Biochemist: The target is a DUF1857-domain-containing protein from the sordariomyceta fungi, possibly just one domain of it.

Target sequence: MVVIHLAYTTIVNPPGAQAILSHAQVWAGLERKARVPQDFVPVVETCEIHSETDNVITATVIFKADSAVAHARTIREVCTLSPPCRLDYAMEDGSTATNIISMGKGTTGDNELFLTFIFAWEHPQLVQGSDEAKEAEDQHKTVGGQTDAYRK

Starting 70-residue minibinder: MTKEEKKEKIQILVLARIGSEEIIFILRAIGGAGKMSKEEREKAIEKYIKEYEEQDKLIEELYEELKKEE

What is the site like?

Structural biologist: It combines strands bearing target Y8, T10, F117 and F119 with helices bearing Q25, R32 and F40, and nearby loops. The binder has two helices joined by a loop, and the first makes most of the starting contacts. All structures and binding outcomes here are computed, not measured.

Biochemist: Take the binder swaps E21N, R28E and I30T, in the first helix.

Structural biologist: That mutant underperforms the start in silico. The shorter N21 loses glutamate's hydrogen bonds to target Y8 and T10. T30 trades target V143 for W121 as the binder shifts, and E28 only grazes the target. The start remains the current lead.

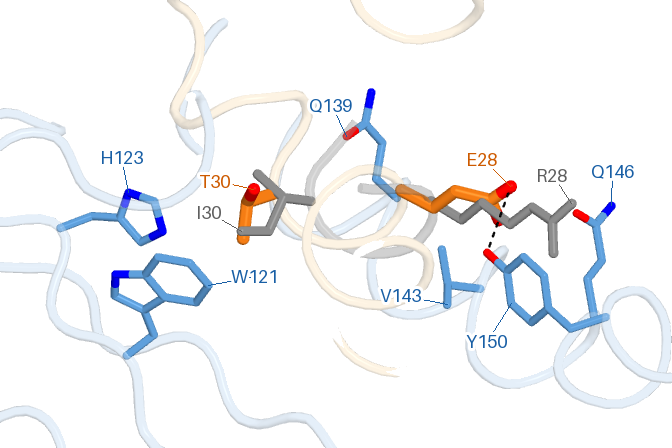
I30T and R28E near target W121, Q139 and V143, with the old binder overlaid on the new pose, old side chains gray, new ones orange and target residues blue. Only one of the repeated predictions is pictured each time, with dashes for its possible hydrogen bonds; some don't hold up in repeat predictions, and the text doesn't count them.

Biochemist: And E21N with I23L and E60Q?

Structural biologist: A large predicted loss. N21 hydrogen-bonds to target Y8 but not T10, and binder I30 leaves target V143. L23 and Q60 hardly engage, so the contacts don't explain so steep a drop.

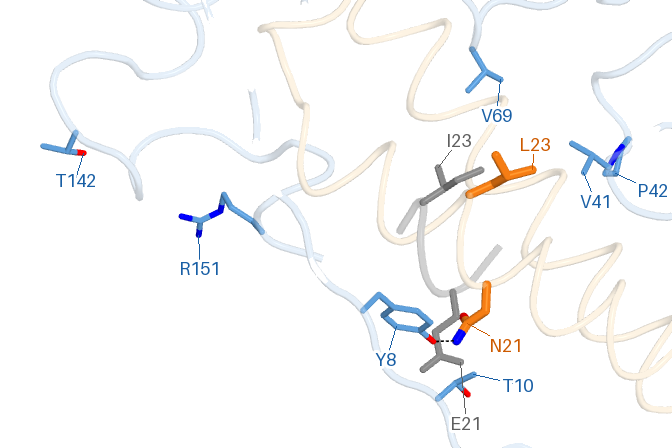
E21N and I23L with target Y8, T10 and P42.

Biochemist: What about I12V, L15F and I30V, all staying hydrophobic?

Structural biologist: They are predicted to impair binding severely. The smaller valines loosen their hold, V12 on target R32 and F40, and V30 on V143. F15 reaches additional target residues, L21 and V26, but the binder moves and its A16 loses target F40. Shape probably matters as well as hydrophobicity.

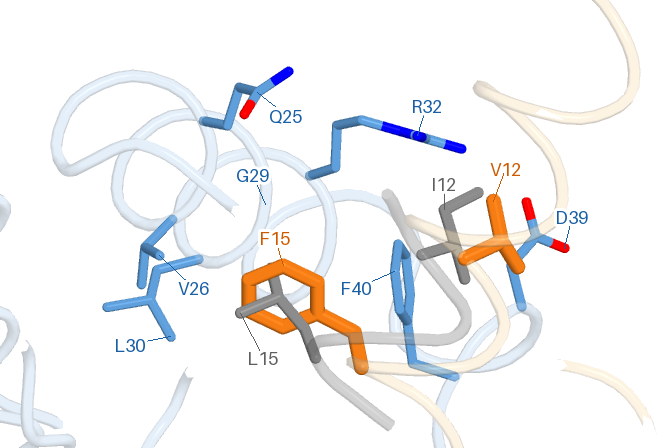
L15F and I12V beside target V26, G29, R32 and F40.

Biochemist: Suppose we add polarity with A29S and I30N.

Structural biologist: The predicted effect is neutral. S29 rests against target L6 and forms a backbone hydrogen bond with H140, while N30 hydrogen-bonds to target Q139. Binder I12 loses target R32, perhaps offsetting those additions. The start stays.

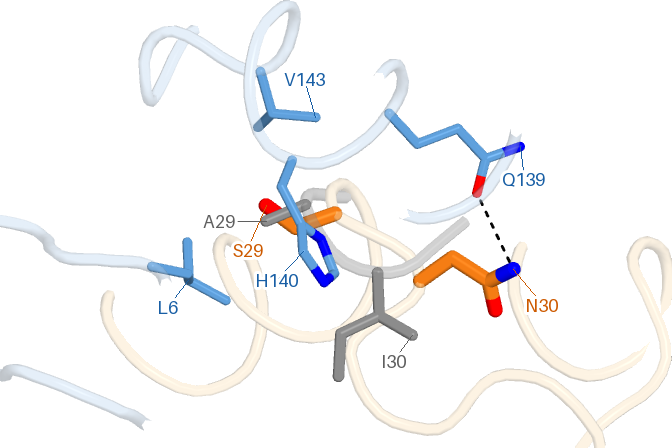
I30N and A29S near target L6, Q139 and H140, with the old binder overlaid on the new pose.

Biochemist: How do E21S, A33M, G34L and Y63A fare?

Structural biologist: In silico, they match the current lead. M33 finds target I4 and L126, and L34 finds V69. S21 keeps the hydrogen bond to target Y8 but not T10, and A63 loses tyrosine's bond to the target Q18 backbone. New hydrophobic contact may balance the polar losses.

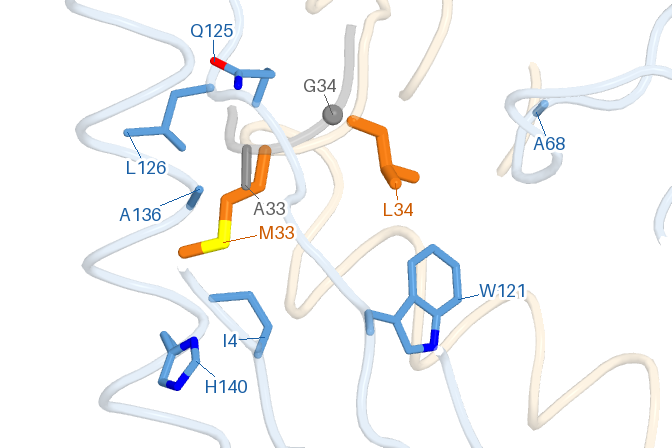
A33M and G34L near target I4, A68 and L126, with the old binder overlaid on the new pose.

Biochemist: What happens with V14A and E22Q?

Structural biologist: The mutant underperforms in silico. A14 still meets target L21, with less hydrophobic surface to offer. Q22 keeps target F117 but exchanges F119 for Y8, and binder I30 slips off target V143. Either swap could be responsible.

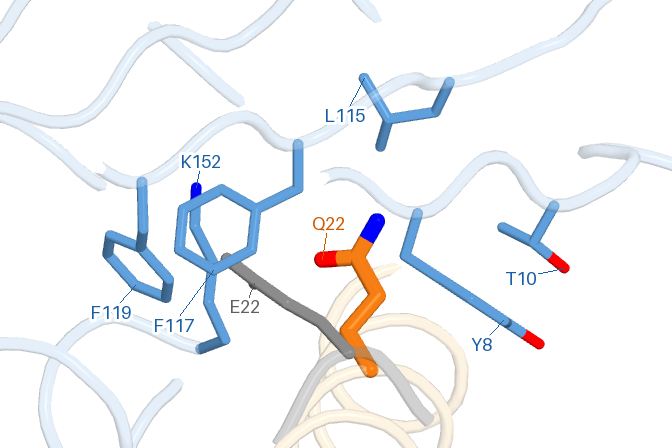
E22Q among target Y8, F117 and F119.

Biochemist: And E21V with I30F?

Structural biologist: The predicted effect is strongly negative, and the binder cannot be placed reliably. Valine's side chain can't hydrogen-bond to target Y8 or T10, and phenylalanine adds bulk where I30 met target V143, but these explanations are only inferences.

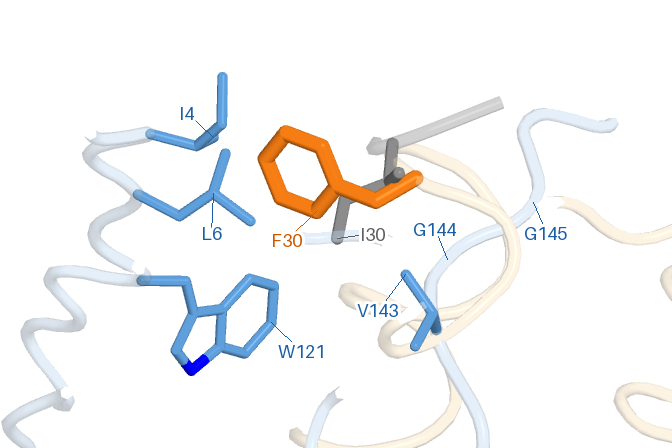
I30F near target L6, W121 and V143, with the mutant overlaid on the earlier design's pose.

Biochemist: What do G19D and I23V do in the first helix?

Structural biologist: They are predicted to improve binding. Neither position had a lasting contact before. Now D19 forms a salt bridge with target K33, while V23 just brushes T147. The charge pair is the likelier cause, though it isn't tested alone. This mutant becomes the current lead.

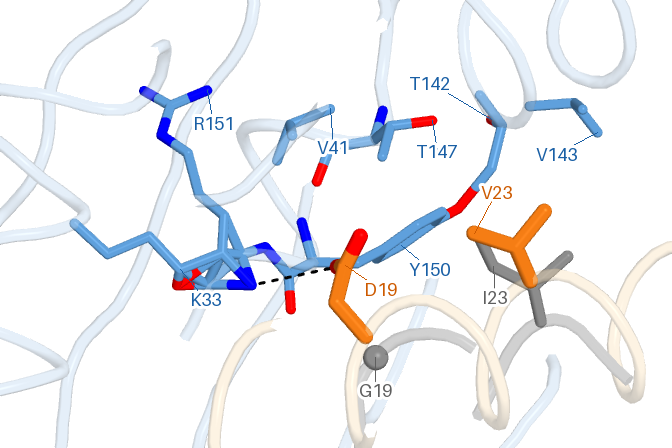
G19D and I23V with target K33, T147 and Y150.

Biochemist: On that background, try L15Y, F25Y, I26F and G34L.

Structural biologist: It underperforms badly in silico, with no trustworthy binding arrangement. In the current lead, L15 nestles against target L21, G29 and F40, F25 against Y8, and I26 against F119. Every swap adds bulk, so crowding is plausible.

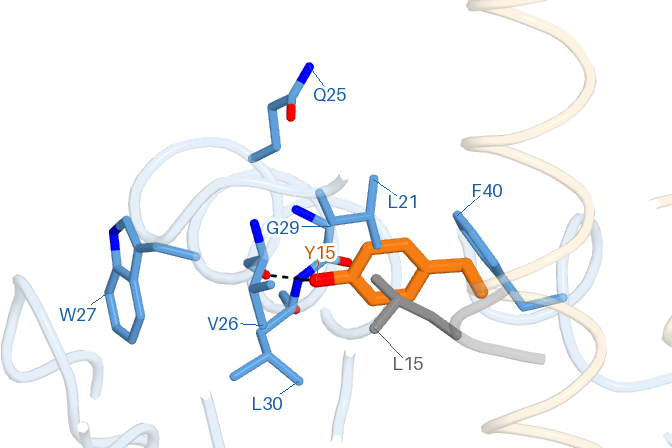
L15Y amid target L21, G29 and F40.

Biochemist: What about E8D, E22A and, in the loop, K35P?

Structural biologist: A predicted gain, so all three carry forward into the current lead. D8 preserves the salt bridge with target R32. A22 sits against target Y8 and F117, where glutamate met F117 and F119; a small nonpolar group may suit those rings better than a charge. P35 lightly touches target D138 and might stiffen the loop.

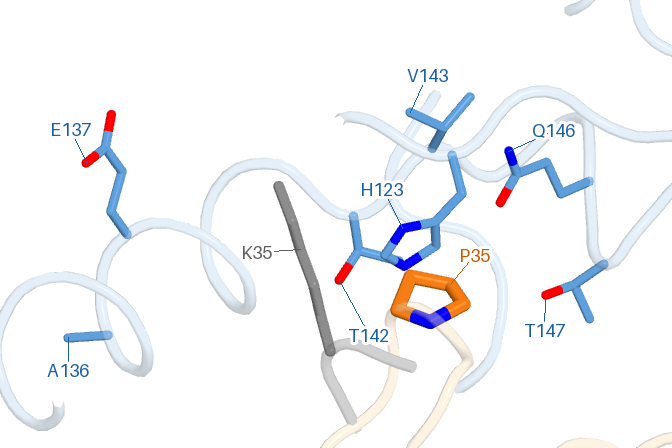
K35P near target E137, T142 and Q146.

Biochemist: Now L15N, with E51D and Y63W in the second helix?

Structural biologist: Binding is predicted to be badly impaired, and no dependable complex emerges. Asparagine would put a polar amide in leucine's hydrophobic seat by target L21 and F40. The other swaps alter residues touching target P42 and Q18, so the blame can't be pinned down.

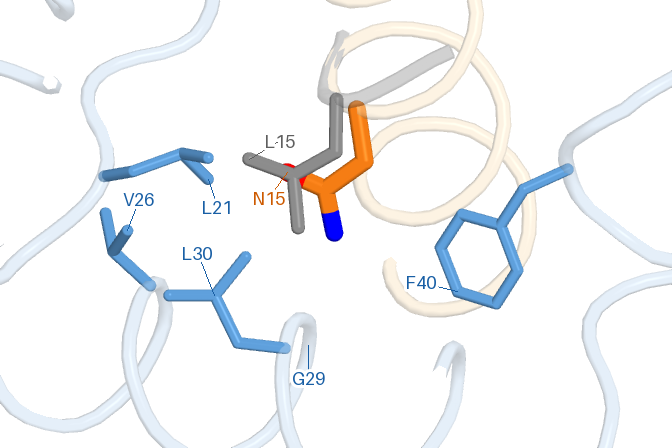
L15N near target L21, G29 and F40, with the mutant overlaid on the earlier design's pose.

Biochemist: And Y48H with E60R, both in the second helix?

Structural biologist: No real change is predicted, and the current lead stands. H48 keeps tyrosine's hydrogen bond to target R151, though not its packing. Residue 60 only skims target Q18 with either charge.

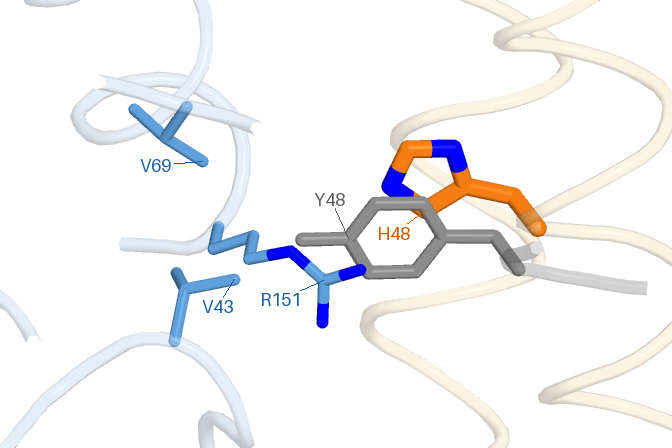
Y48H beside target R151.

Biochemist: How about V14N, A33N, G34L and Y48E?

Structural biologist: The predicted loss is large. Polar N14 largely lets go of target L21, and E48 abandons target R151 despite their opposite charges. N33 retains the backbone hydrogen bond to target H123, and L34 finds no stable partner. That suggests positions 14 and 48 as the trouble.

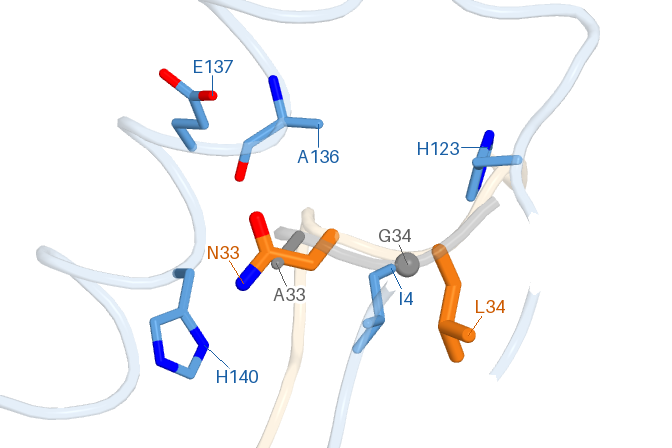
A33N and G34L near target I4, H123 and E137.

Biochemist: What do Q11E, A22D and A29L give?

Structural biologist: A strongly negative predicted effect. E11 adds a hydrogen bond to target Q25, but D22 loses F117 and L29 loses L6. Binder D8, I18 and E21 also lose their links to target R32, F117 and Y8, respectively. A short acid beside the aromatic rings may unseat the helix, as might the larger L29.

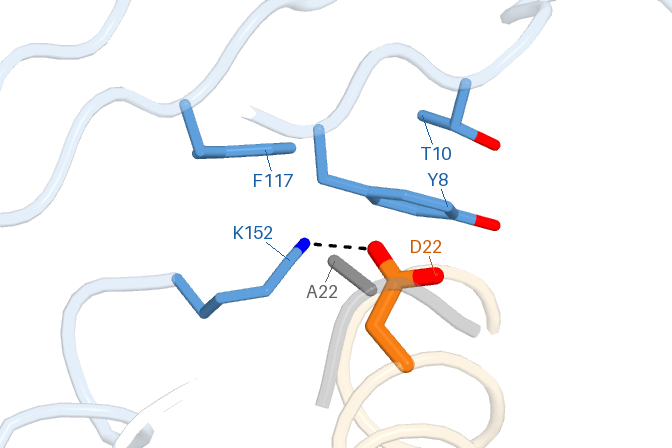
A22D with target Y8, T10 and F117.

Biochemist: Consider A22M, F25R, M36Y and E51V.

Structural biologist: Together they are predicted to impair binding. M22 reaches target F119 but leaves Y8, which R25 still touches. Y36 hydrogen-bonds to the target A70 backbone, while V51 loosens from P42. Binder E21 loses target T10 and I26 loses L6, so the new contacts may come at the strands' expense.

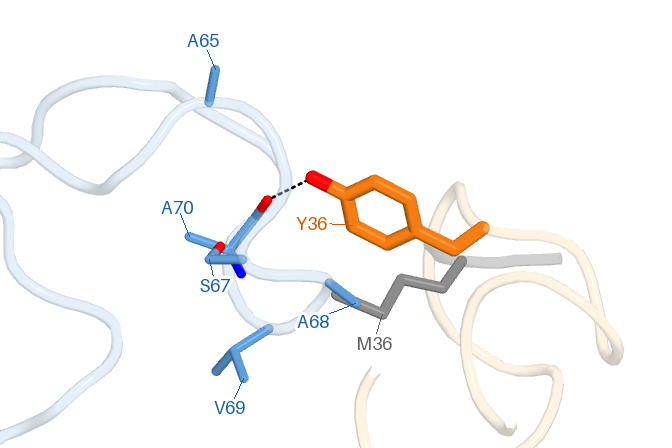
M36Y near target A68, V69 and A70, with the old binder overlaid on the new pose.

Biochemist: And Q11D, G34F, E60N and Y63A?

Structural biologist: This mutant outperforms the current lead in silico and replaces it. Where glycine had no partner, F34 lies against target W121, H123 and R151, flat groups that suit an aromatic ring. D11 trades packing for a hydrogen bond to target Q25, and N60 hydrogen-bonds to target Q18, which A63 still touches. No swap can claim the credit alone.

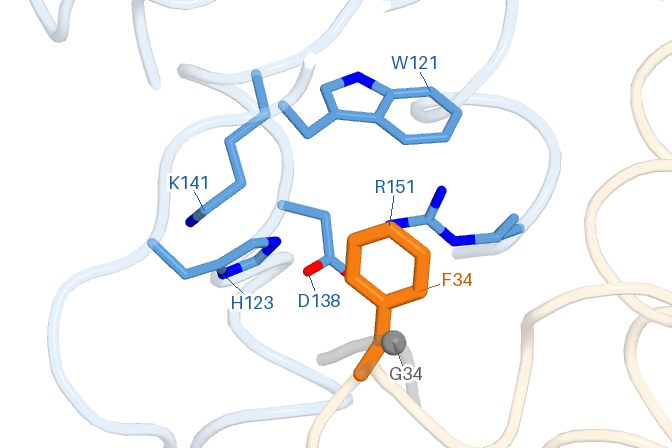
G34F with target W121, H123 and R151.

Biochemist: What of V14I, D19E, S20T and E21S?

Structural biologist: The predicted effect is about nil, so the current lead stays. I14 adds target A19 to L21, and T20 meets target P42. E19 keeps the salt bridge to target K33 and reaches F40, V41 and F117, but leaves Y150. S21 holds target Y8 and loses T10. The changes seem to cancel.

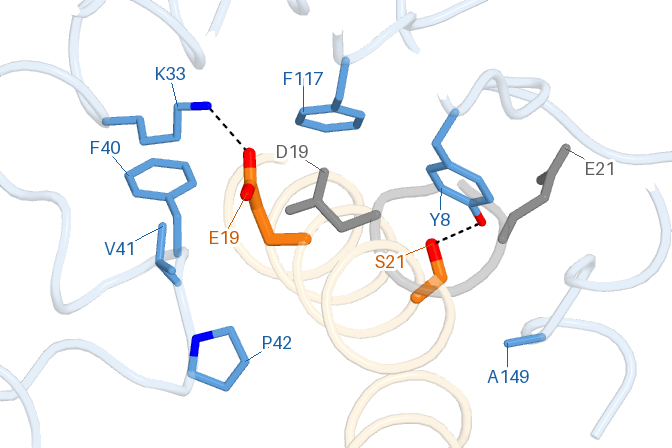
D19E and E21S with target Y8, K33, F40 and F117.

Biochemist: Which design comes out best overall?

Structural biologist: The one carrying E8D, Q11D, G19D, E22A, I23V, G34F, K35P, E60N and Y63A. It far outperforms the start in silico, with a confidently predicted interface.

Its sequence: MTKEEKKDKIDILVLARIDSEAVIFILRAIGGAFPMSKEEREKAIEKYIKEYEEQDKLINELAEELKKEE

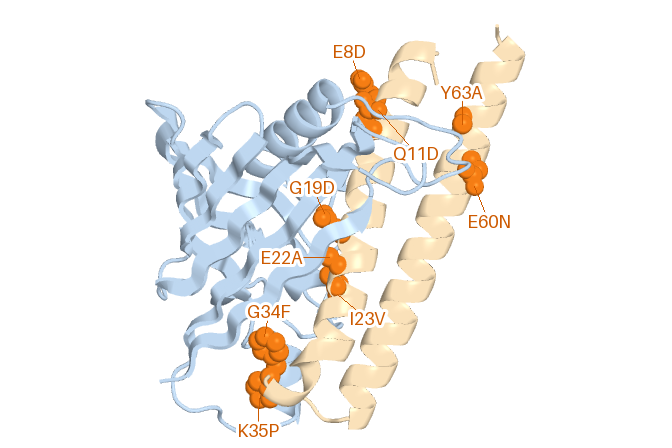
The whole final complex, with the target pale blue, the binder pale orange and side chains that differ from the start as orange spheres.

Biochemist: So what does this target want from a binder?

Structural biologist: The predictions favor a first helix with a well-fitted hydrophobic face. Binder I12 and L15 cover target F40, V14 meets L21, and I18, A22, F25, I26 and I30 line the strands around L6, Y8, F117, F119 and W121. Small, nonpolar alanine looks best at 22.

They also favor well-placed polar partners: an acid at 19 for target K33, aspartate at 11 for Q25, asparagine at 60 for Q18, and glutamate at 21 for Y8 and T10, though serine there can be tolerated. Beyond the first helix, they favor phenylalanine at 34 by target W121 and H123, and tyrosine or histidine at 48 by R151.

Since swaps always came in groups, the warnings are inferences. The predictions argue against aromatic or polar replacements for L15, alanine or asparagine at 14, asparagine or valine at 21, aspartate or longer side chains at 22, and glutamate at 48. Above all, they favor adding contacts while keeping the first helix seated.